The target was the AgmX/PglI C-terminal domain-containing protein from Marinobacter.

Target sequence: MQPALRGSITPELVIEKNGTVSRCSIAESTLNEPKLEARICNRLRLVNFGAVSGVTQTVIRYPIELLPG

Starting nanobody, numbered sequentially along the chain: QVQLVESGGGSVQAGGSLRLSCAASGYTRSIVRVGWFRQAPGKEREGVAALYTGDGNTYYADSVKGRFTVSLDNAKNTVYLQMNSLKPEDTALYYCAALSLALDSDGNLISNTYWGQGTQVTVSA

The predicted pose of the binder on its target:
Amino acid sequence: MQPALRGSITPELVIEKNGTVSRCSIAESTLNEPKLEARICNRLRLVNFGAVSGVTQTVIRYPIELLPG
Amino acid sequence: QVQLVESGGGSVQAGGSLRLSCAASGYTRSIVRVGWFRQAPGKEREGVAALYTGDGNTYYADSVKGRFTVSLDNAKNTVYLQMNSLKPEDTALYYCAALSLALDSDGNLISNTYWGQGTQVTVSA
Repeated sequence: MQPALRGSITPELVIEKNGTVSRCSIAESTLNEPKLEARICNRLRLVNFGAVSGVTQTVIRYPIELLPG
Repeated sequence: QVQLVESGGGSVQAGGSLRLSCAASGYTRSIVRVGWFRQAPGKEREGVAALYTGDGNTYYADSVKGRFTVSLDNAKNTVYLQMNSLKPEDTALYYCAALSLALDSDGNLISNTYWGQGTQVTVSA
């Protein structure tokens, strides 16, 4: 196992009108752990952002940080 | 982890205005999106507005565009929904929801959606 992880990972997500994630790629990462980065994208595809009626598609980038503690 | 408390609901006549508040506490750095949802009796819950905390972009349902505005006060960790030109069909229980994304110490993704208890908005003709 690699040393304890610190930092953040910034995915780019394409979110469909029903709130599901249709695409995920890693835009930036301070983790430098490619297998972990791929696993995070696979898990992000399971997140539902919730639909807003009339919104078609959203592209976001958001840094996800390690929890304190 | 994250707690949400809505306030600001009430009764108004059509054409009136209300401002709802969604105060967040706990580990709010992890919140990536706050949404406002509503549910009227006998209807499915619908999303009416959303704000993404990273870029501040906002999105609205067609039924409320031009009348509702969502905003964020970072200093107070509070998201607002300004509702203008209210119509009887806006009558519903309004909820805020926050989507939280973070990594645990092992690098696993933790995702949670936190909901407030809801605040009633009633618009009379």

All structures, and all reported gains, losses and neutral effects, were computed rather than measured.

Trial 1 tested Leu101Val in the binder's CDR3, where leucine lay against target Leu44, Val47 and Ile64. The model suggested that the mutation had little effect on recognition, and the starting design remained the baseline. The shorter valine exchanged those partners for target Tyr62, while binder Tyr27 gained a hydrogen bond to target Glu65. The gains and losses may have roughly cancelled.

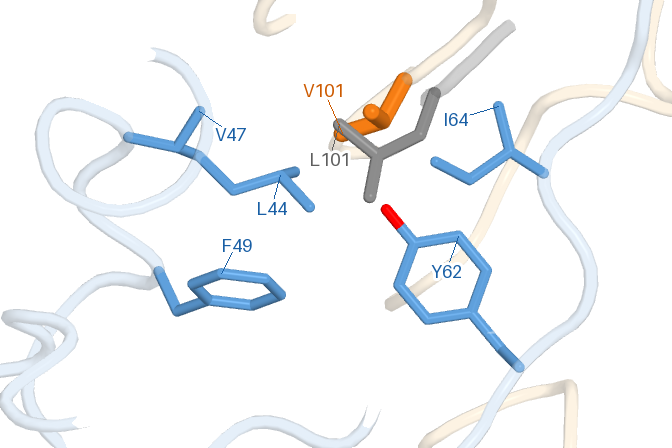
Leu101Val, with the old side chain in gray, the new one in orange, and target Leu44, Val47, Phe49, Tyr62 and Ile64 in blue. Dashes in these pictures mark polar contacts in a single prediction; the text follows the consensus of the predictions, so the two can differ.

Trial 2 introduced Arg33Lys in CDR1. Arginine hydrogen-bonded to the backbone of target Phe49 and Gly50 and also rested on Phe49. The prediction was that the mutation strengthened binding, and it entered the baseline. Lysine kept both backbone interactions without the packing on Phe49. Its compact charged tip may have suited the backbone carbonyls better than arginine's broad guanidinium group.

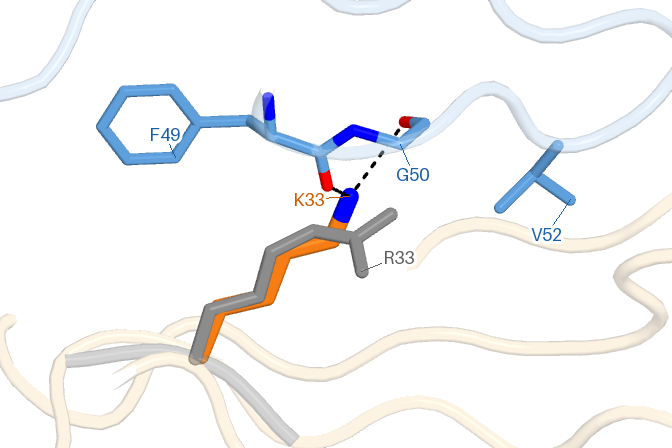
Arg33Lys with target Phe49, Gly50 and Val52.

Trial 3 combined Val32Pro in CDR1 with Gly54Ser in CDR2. Valine packed against target Tyr62, which glycine only grazed. Under these mutations, predicted affinity held steady, and neither was kept. Proline reached target Phe49 as well as Tyr62, while serine remained peripheral. Lost packing by binder Tyr27, Leu101 and Leu103 may have offset the added contact.

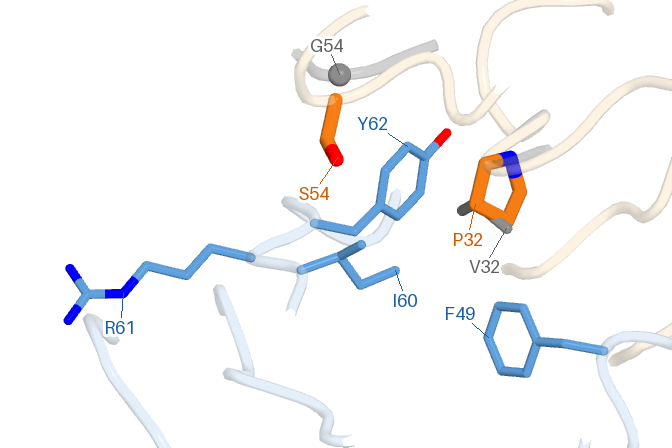
Val32Pro and Gly54Ser with target Phe49, Ile60, Arg61 and Tyr62.

Trial 4 tested Leu103Ile in CDR3. Leucine contacted target Ile40, Ile64, Glu65 and Leu66, and its backbone paired with that of Glu65 and Leu67. For this variant, computed affinity improved, making it the new baseline. Isoleucine preserved the pairing and traded side-chain contact with Glu65 for target Ile9, suggesting a better fit in this hydrophobic pocket. Nearby, the backbone of binder Asp106 and Gly107 replaced Asn108 in hydrogen bonding to target Arg39, and binder Leu109 reached target Ile40.

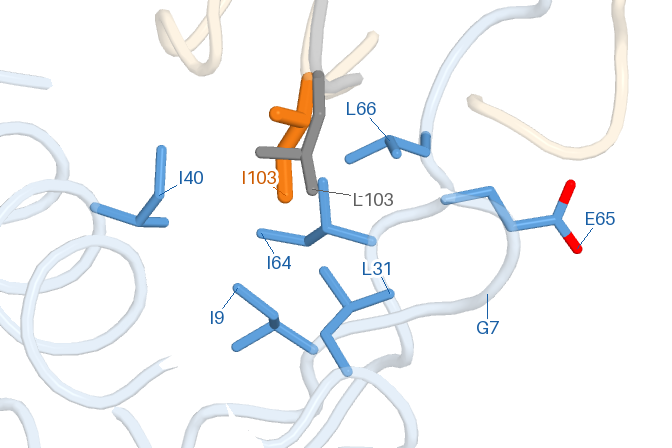
Leu103Ile with target Ile9, Ile40, Ile64, Glu65 and Leu66.

Trial 5 introduced Ala102Asp at a CDR3 position that rested on target Leu67. The model suggested that the mutation severely hindered recognition, and it was discarded. Aspartate made no stable target contact, and binder Tyr27 lost its hold on target Glu65 and Leu67. A carboxylate was probably costly beside a nonpolar leucine and close to an acidic glutamate.

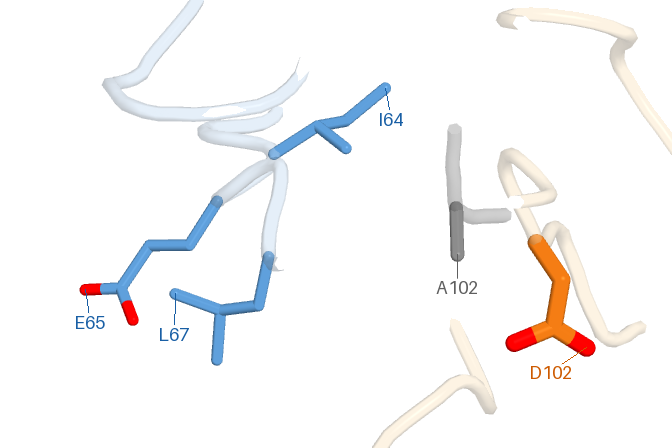
Ala102Asp with target Ile64, Glu65 and Leu67.

Trial 6 tested Ile103Val, shortening the side chain that sat among target Ile9, Ile40, Ile64 and Leu66. The mutation was expected to weaken binding greatly, so isoleucine stayed. Valine no longer reached Ile9, the backbone pairing with target Glu65 and Leu67 disappeared, and binder Leu101 lost target Leu44 and Ile64. Valine is branched like isoleucine but one carbon smaller than either it or leucine, so it probably underfilled the pocket.

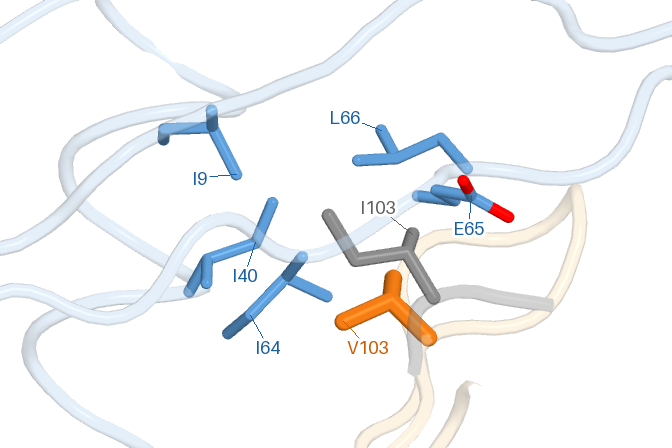
Ile103Val with target Ile9, Ile40, Ile64, Glu65 and Leu66.

Trial 7 paired Tyr59Leu in CDR2 with Ile103Val. Tyrosine lay on target Val55 and Thr58, and isoleucine occupied the pocket that included target Ile9. Under the pair, modelled affinity fell sharply, and the baseline was retained. Leucine shifted to target Val52 and Val55. Valine kept its backbone pairing this time but again missed Ile9, which pointed to pocket filling as the shared problem. Because Ile103Val alone had caused a large predicted loss, the effect of Tyr59Leu remained unclear.

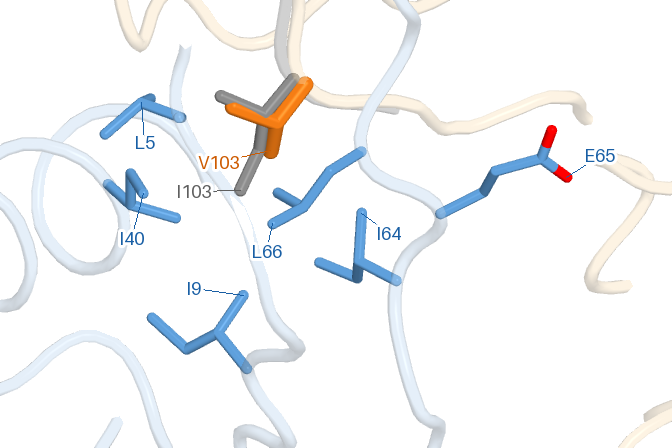
Ile103Val with target Leu5, Ile9, Ile40, Ile64, Glu65 and Leu66.

Trial 8 combined Tyr27Phe in CDR1 with Leu101Tyr. Tyr27 hydrogen-bonded to target Glu65 and leaned on Leu67, while Leu101 contacted target Leu44, Val47 and Ile64. For the double variant, predicted affinity declined steeply, and both mutations were dropped. The complex could not be modelled reliably, leaving no contacts to interpret. Removing the hydroxyl at 27 or crowding the site at 101 could each have contributed.

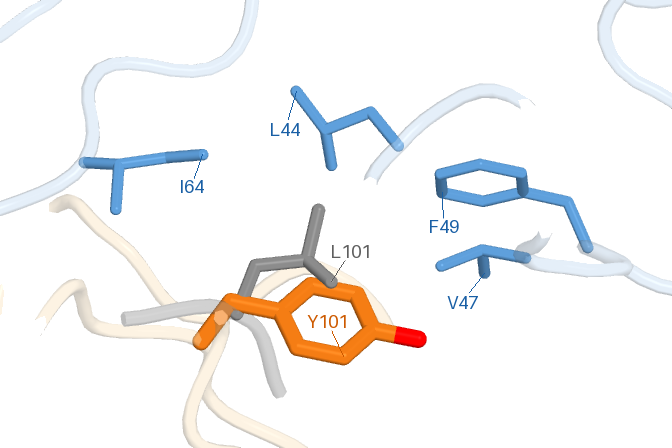
Leu101Tyr with target Leu44, Val47, Phe49 and Ile64.

Trial 9 tested Asn108Leu in CDR3, where asparagine made only marginal contact with target Arg39 and Ile40. The model suggested much poorer recognition, and asparagine was kept. Leucine merely brushed target Arg43, and binder Leu109 lost target Ile40. These small shifts did not explain so large an effect, although asparagine may have supported the shape of the loop.

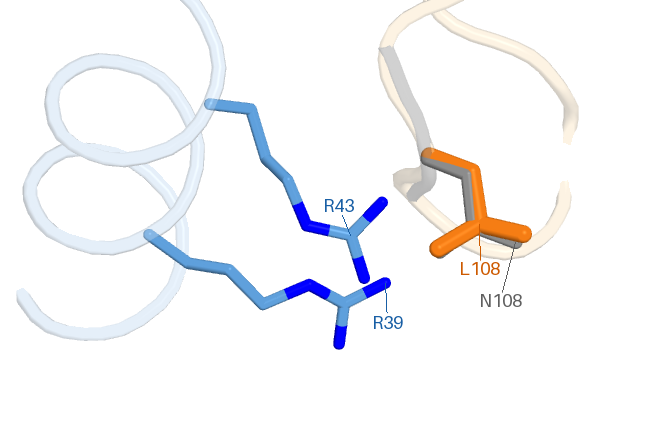
Asn108Leu with target Arg39 and Arg43.

Trial 10 introduced Leu109Met in CDR3. Leucine was seated against Ile40, Arg43 and Leu44 of the target helix, as well as target Ile64. Binding was predicted to become far weaker, and the baseline stood. No dependable binding arrangement emerged, so the cause was uncertain. Methionine is also hydrophobic, but its flexible, unbranched chain may have fitted this surface less well.

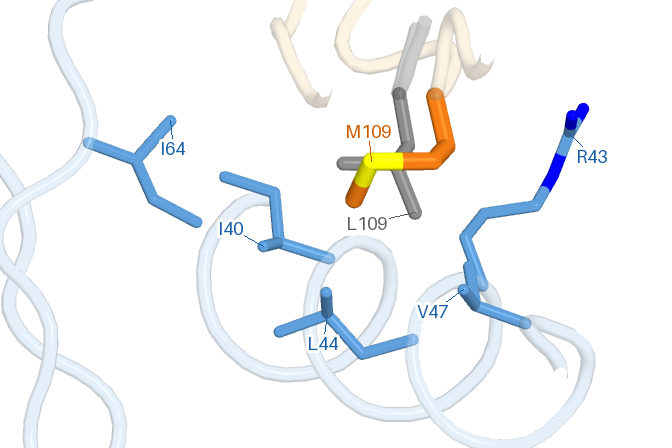
Leu109Met with target Ile40, Arg43, Leu44, Val47 and Ile64.

Trial 11 tested Ala50Gln in CDR2, at a position just within reach of target Val52. Under this mutation, computed affinity was essentially unchanged, and it was not adopted. Glutamine packed against Val52, but binder Lys33 lost its hydrogen bond to the backbone of target Gly50. One interaction apparently came at the expense of the other.

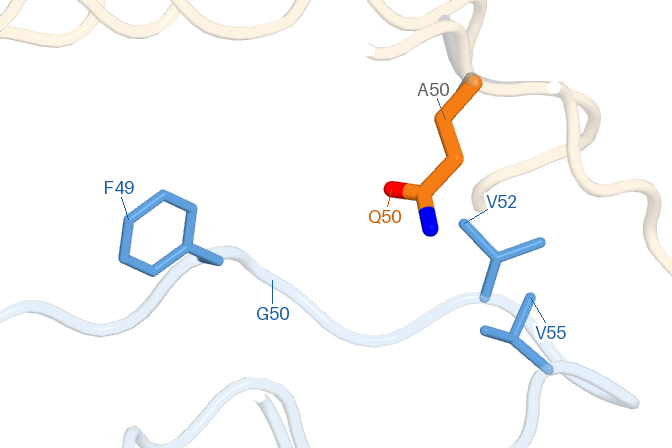
Ala50Gln with target Phe49, Gly50, Val52 and Val55.

Trial 12 combined Thr53Ser in CDR2 with Asp106Tyr in CDR3. Threonine lightly touched target Tyr62, and the aspartate backbone hydrogen-bonded to target Arg39. For this variant, predicted affinity declined, so neither mutation was carried forward. Serine had no consistent partner, and tyrosine lost the bond to Arg39. Binder Ile103 and Leu109 also lost target Ile9 and Ile40, respectively, suggesting that CDR3 had shifted.

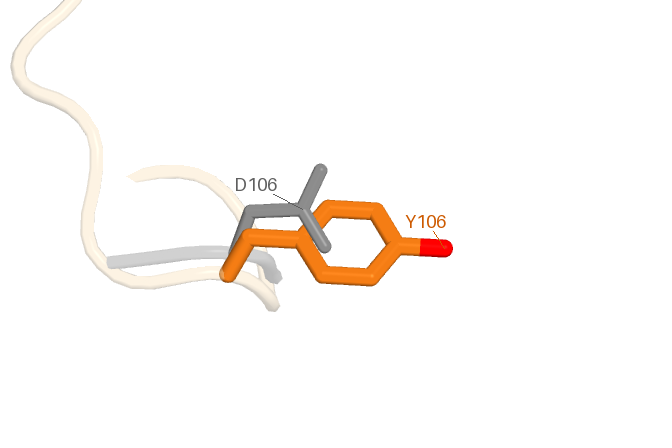
Asp106Tyr, with no target residue near enough to be drawn.

Trial 13 paired Tyr52Phe in CDR2 with Ala102Leu. Tyrosine covered target Ile15, Phe49, Thr58 and Ile60, and alanine met target Leu67. The model suggested that the pair strongly hindered recognition, and it was rejected. Phenylalanine kept all those partners except Thr58. Leucine still touched Leu67, but binder Tyr27 no longer did, and binder Leu101 and Leu109 each lost some packing. Extra bulk at 102 may have displaced these residues, although the two mutations were not separated.

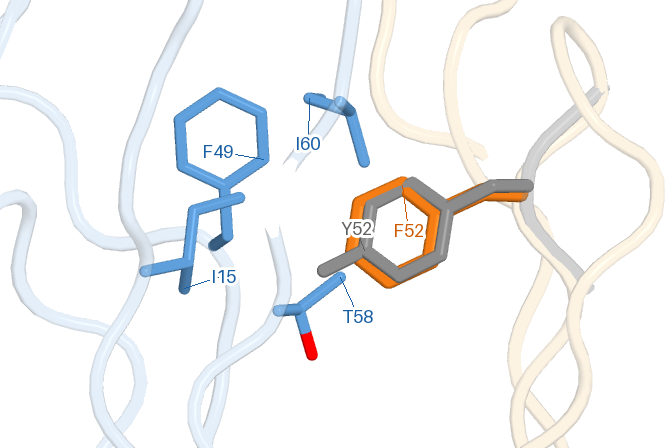
Tyr52Phe with target Ile15, Phe49, Thr58 and Ile60.

Trial 14 tested Thr53Ser alone, at the fringe of target Tyr62. The mutation was expected to leave binding about the same, and the baseline did not change. Serine made the same glancing contact, so the threonine methyl group appeared dispensable. This implicated Asp106Tyr as the likelier cause of the decline in trial 12, perhaps through loss of a negative charge near target Arg39.

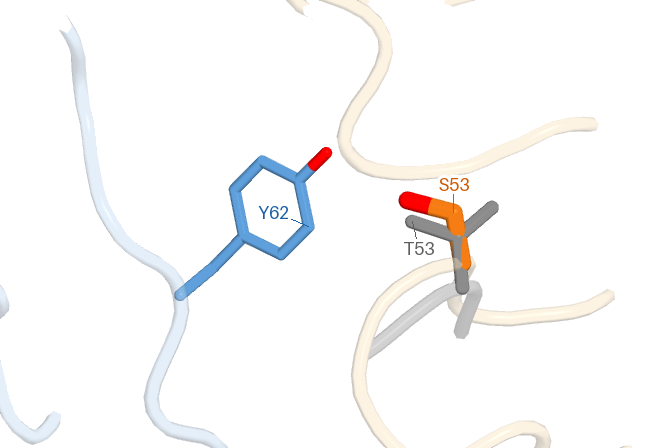
Thr53Ser with target Tyr62.

Trial 15 combined Val32Ala with Ser105Pro in CDR3. Valine packed against target Tyr62, while serine only skimmed target Leu67 and Gly69. Under these mutations, modelled affinity rose, and both joined the baseline. Alanine retained Tyr62, and proline settled onto Leu67 and Gly69. Binder Ser30 gained a backbone hydrogen bond to Tyr62, binder Leu101 moved from target Val47 to Tyr62, and framework Gly47 paired with the backbone of target Ser53. The smaller alanine may have allowed a closer approach, and proline may have stiffened CDR3, but neither was tested alone.

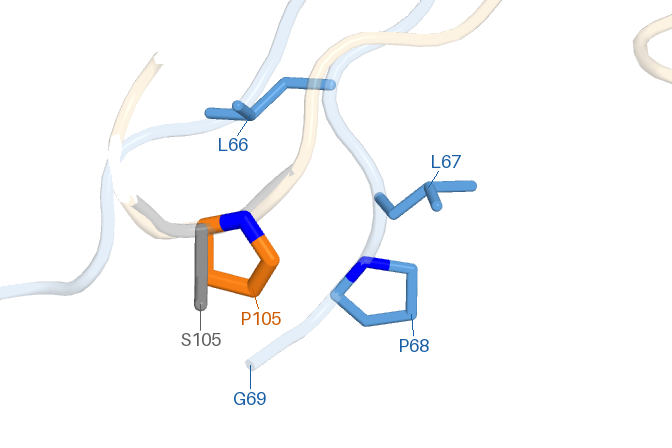
Ser105Pro with target Leu66, Leu67, Pro68 and Gly69.

Trial 16 applied Ala102Asp to this baseline, in which alanine still contacted target Leu67. For this variant, computed affinity dropped markedly, and alanine was retained. As in trial 5, aspartate found no stable partner and binder Tyr27 lost Leu67. Binder Ile31 also lost its backbone hydrogen bond to target Tyr62. The recurrence supported the inference that a negative charge was poorly suited to this site.

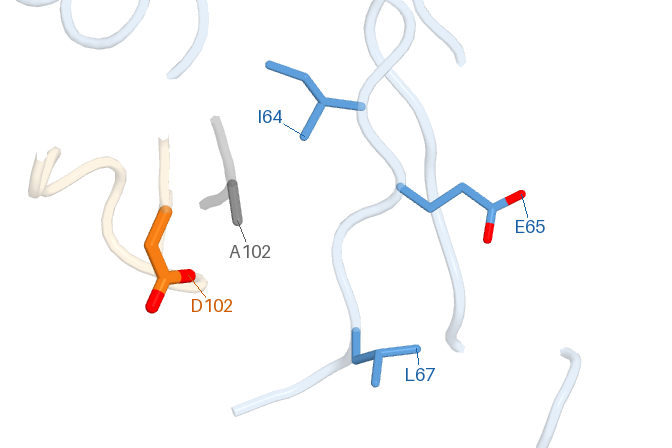
Ala102Asp with target Ile64, Glu65 and Leu67 in trial 16.

The best design came from trial 15 and carried Val32Ala, Arg33Lys, Leu103Ile and Ser105Pro. It was predicted to bind far better than the starting nanobody, and its interface was modelled with confidence.

Final sequence: QVQLVESGGGSVQAGGSLRLSCAASGYTRSIAKVGWFRQAPGKEREGVAALYTGDGNTYYADSVKGRFTVSLDNAKNTVYLQMNSLKPEDTALYYCAALSLAIDPDGNLISNTYWGQGTQVTVSA

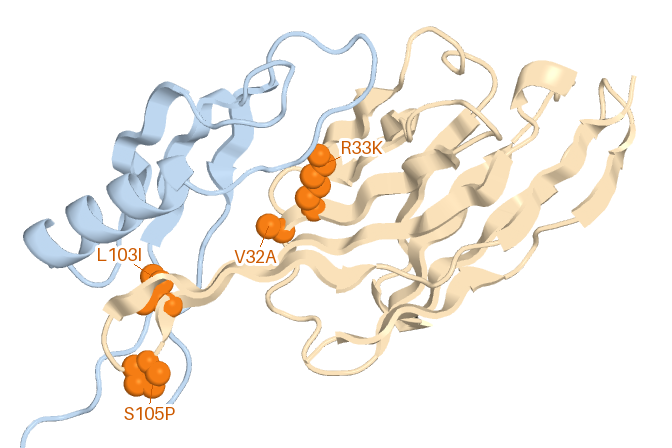
The final complex, with the target in pale blue, the binder in pale orange and the side chains that differ from the start as orange spheres.

Overall, the predictions favored a closely fitted, hydrophobic CDR3. Isoleucine was preferred at binder position 103, filling the pocket of target Ile9, Ile40, Ile64 and Leu66 while pairing with the backbone of Glu65 and Leu67. Leucine suited 109 against the target helix, and leucine or valine served at 101. A small, nonpolar alanine at 102 met target Leu67, as did proline at 105, which was favored together with alanine at 32. Asp106 and Asn108 were best left in place near target Arg39.

In CDR1, the predictions favored lysine at 33 for the backbone of target Phe49 and Gly50. Binder residues 29 to 31 supplied backbone hydrogen bonds to target Tyr62, and Arg29 formed a salt bridge with target Glu65. Binder Tyr27, Tyr52, Tyr59 and Leu99 provided further packing, though none was varied alone. The clearest substitutions to avoid were aspartate at 102, valine at 103, leucine at 108 and methionine at 109; the evidence against bulky residues at 101, 102 and 106 came only from paired mutations.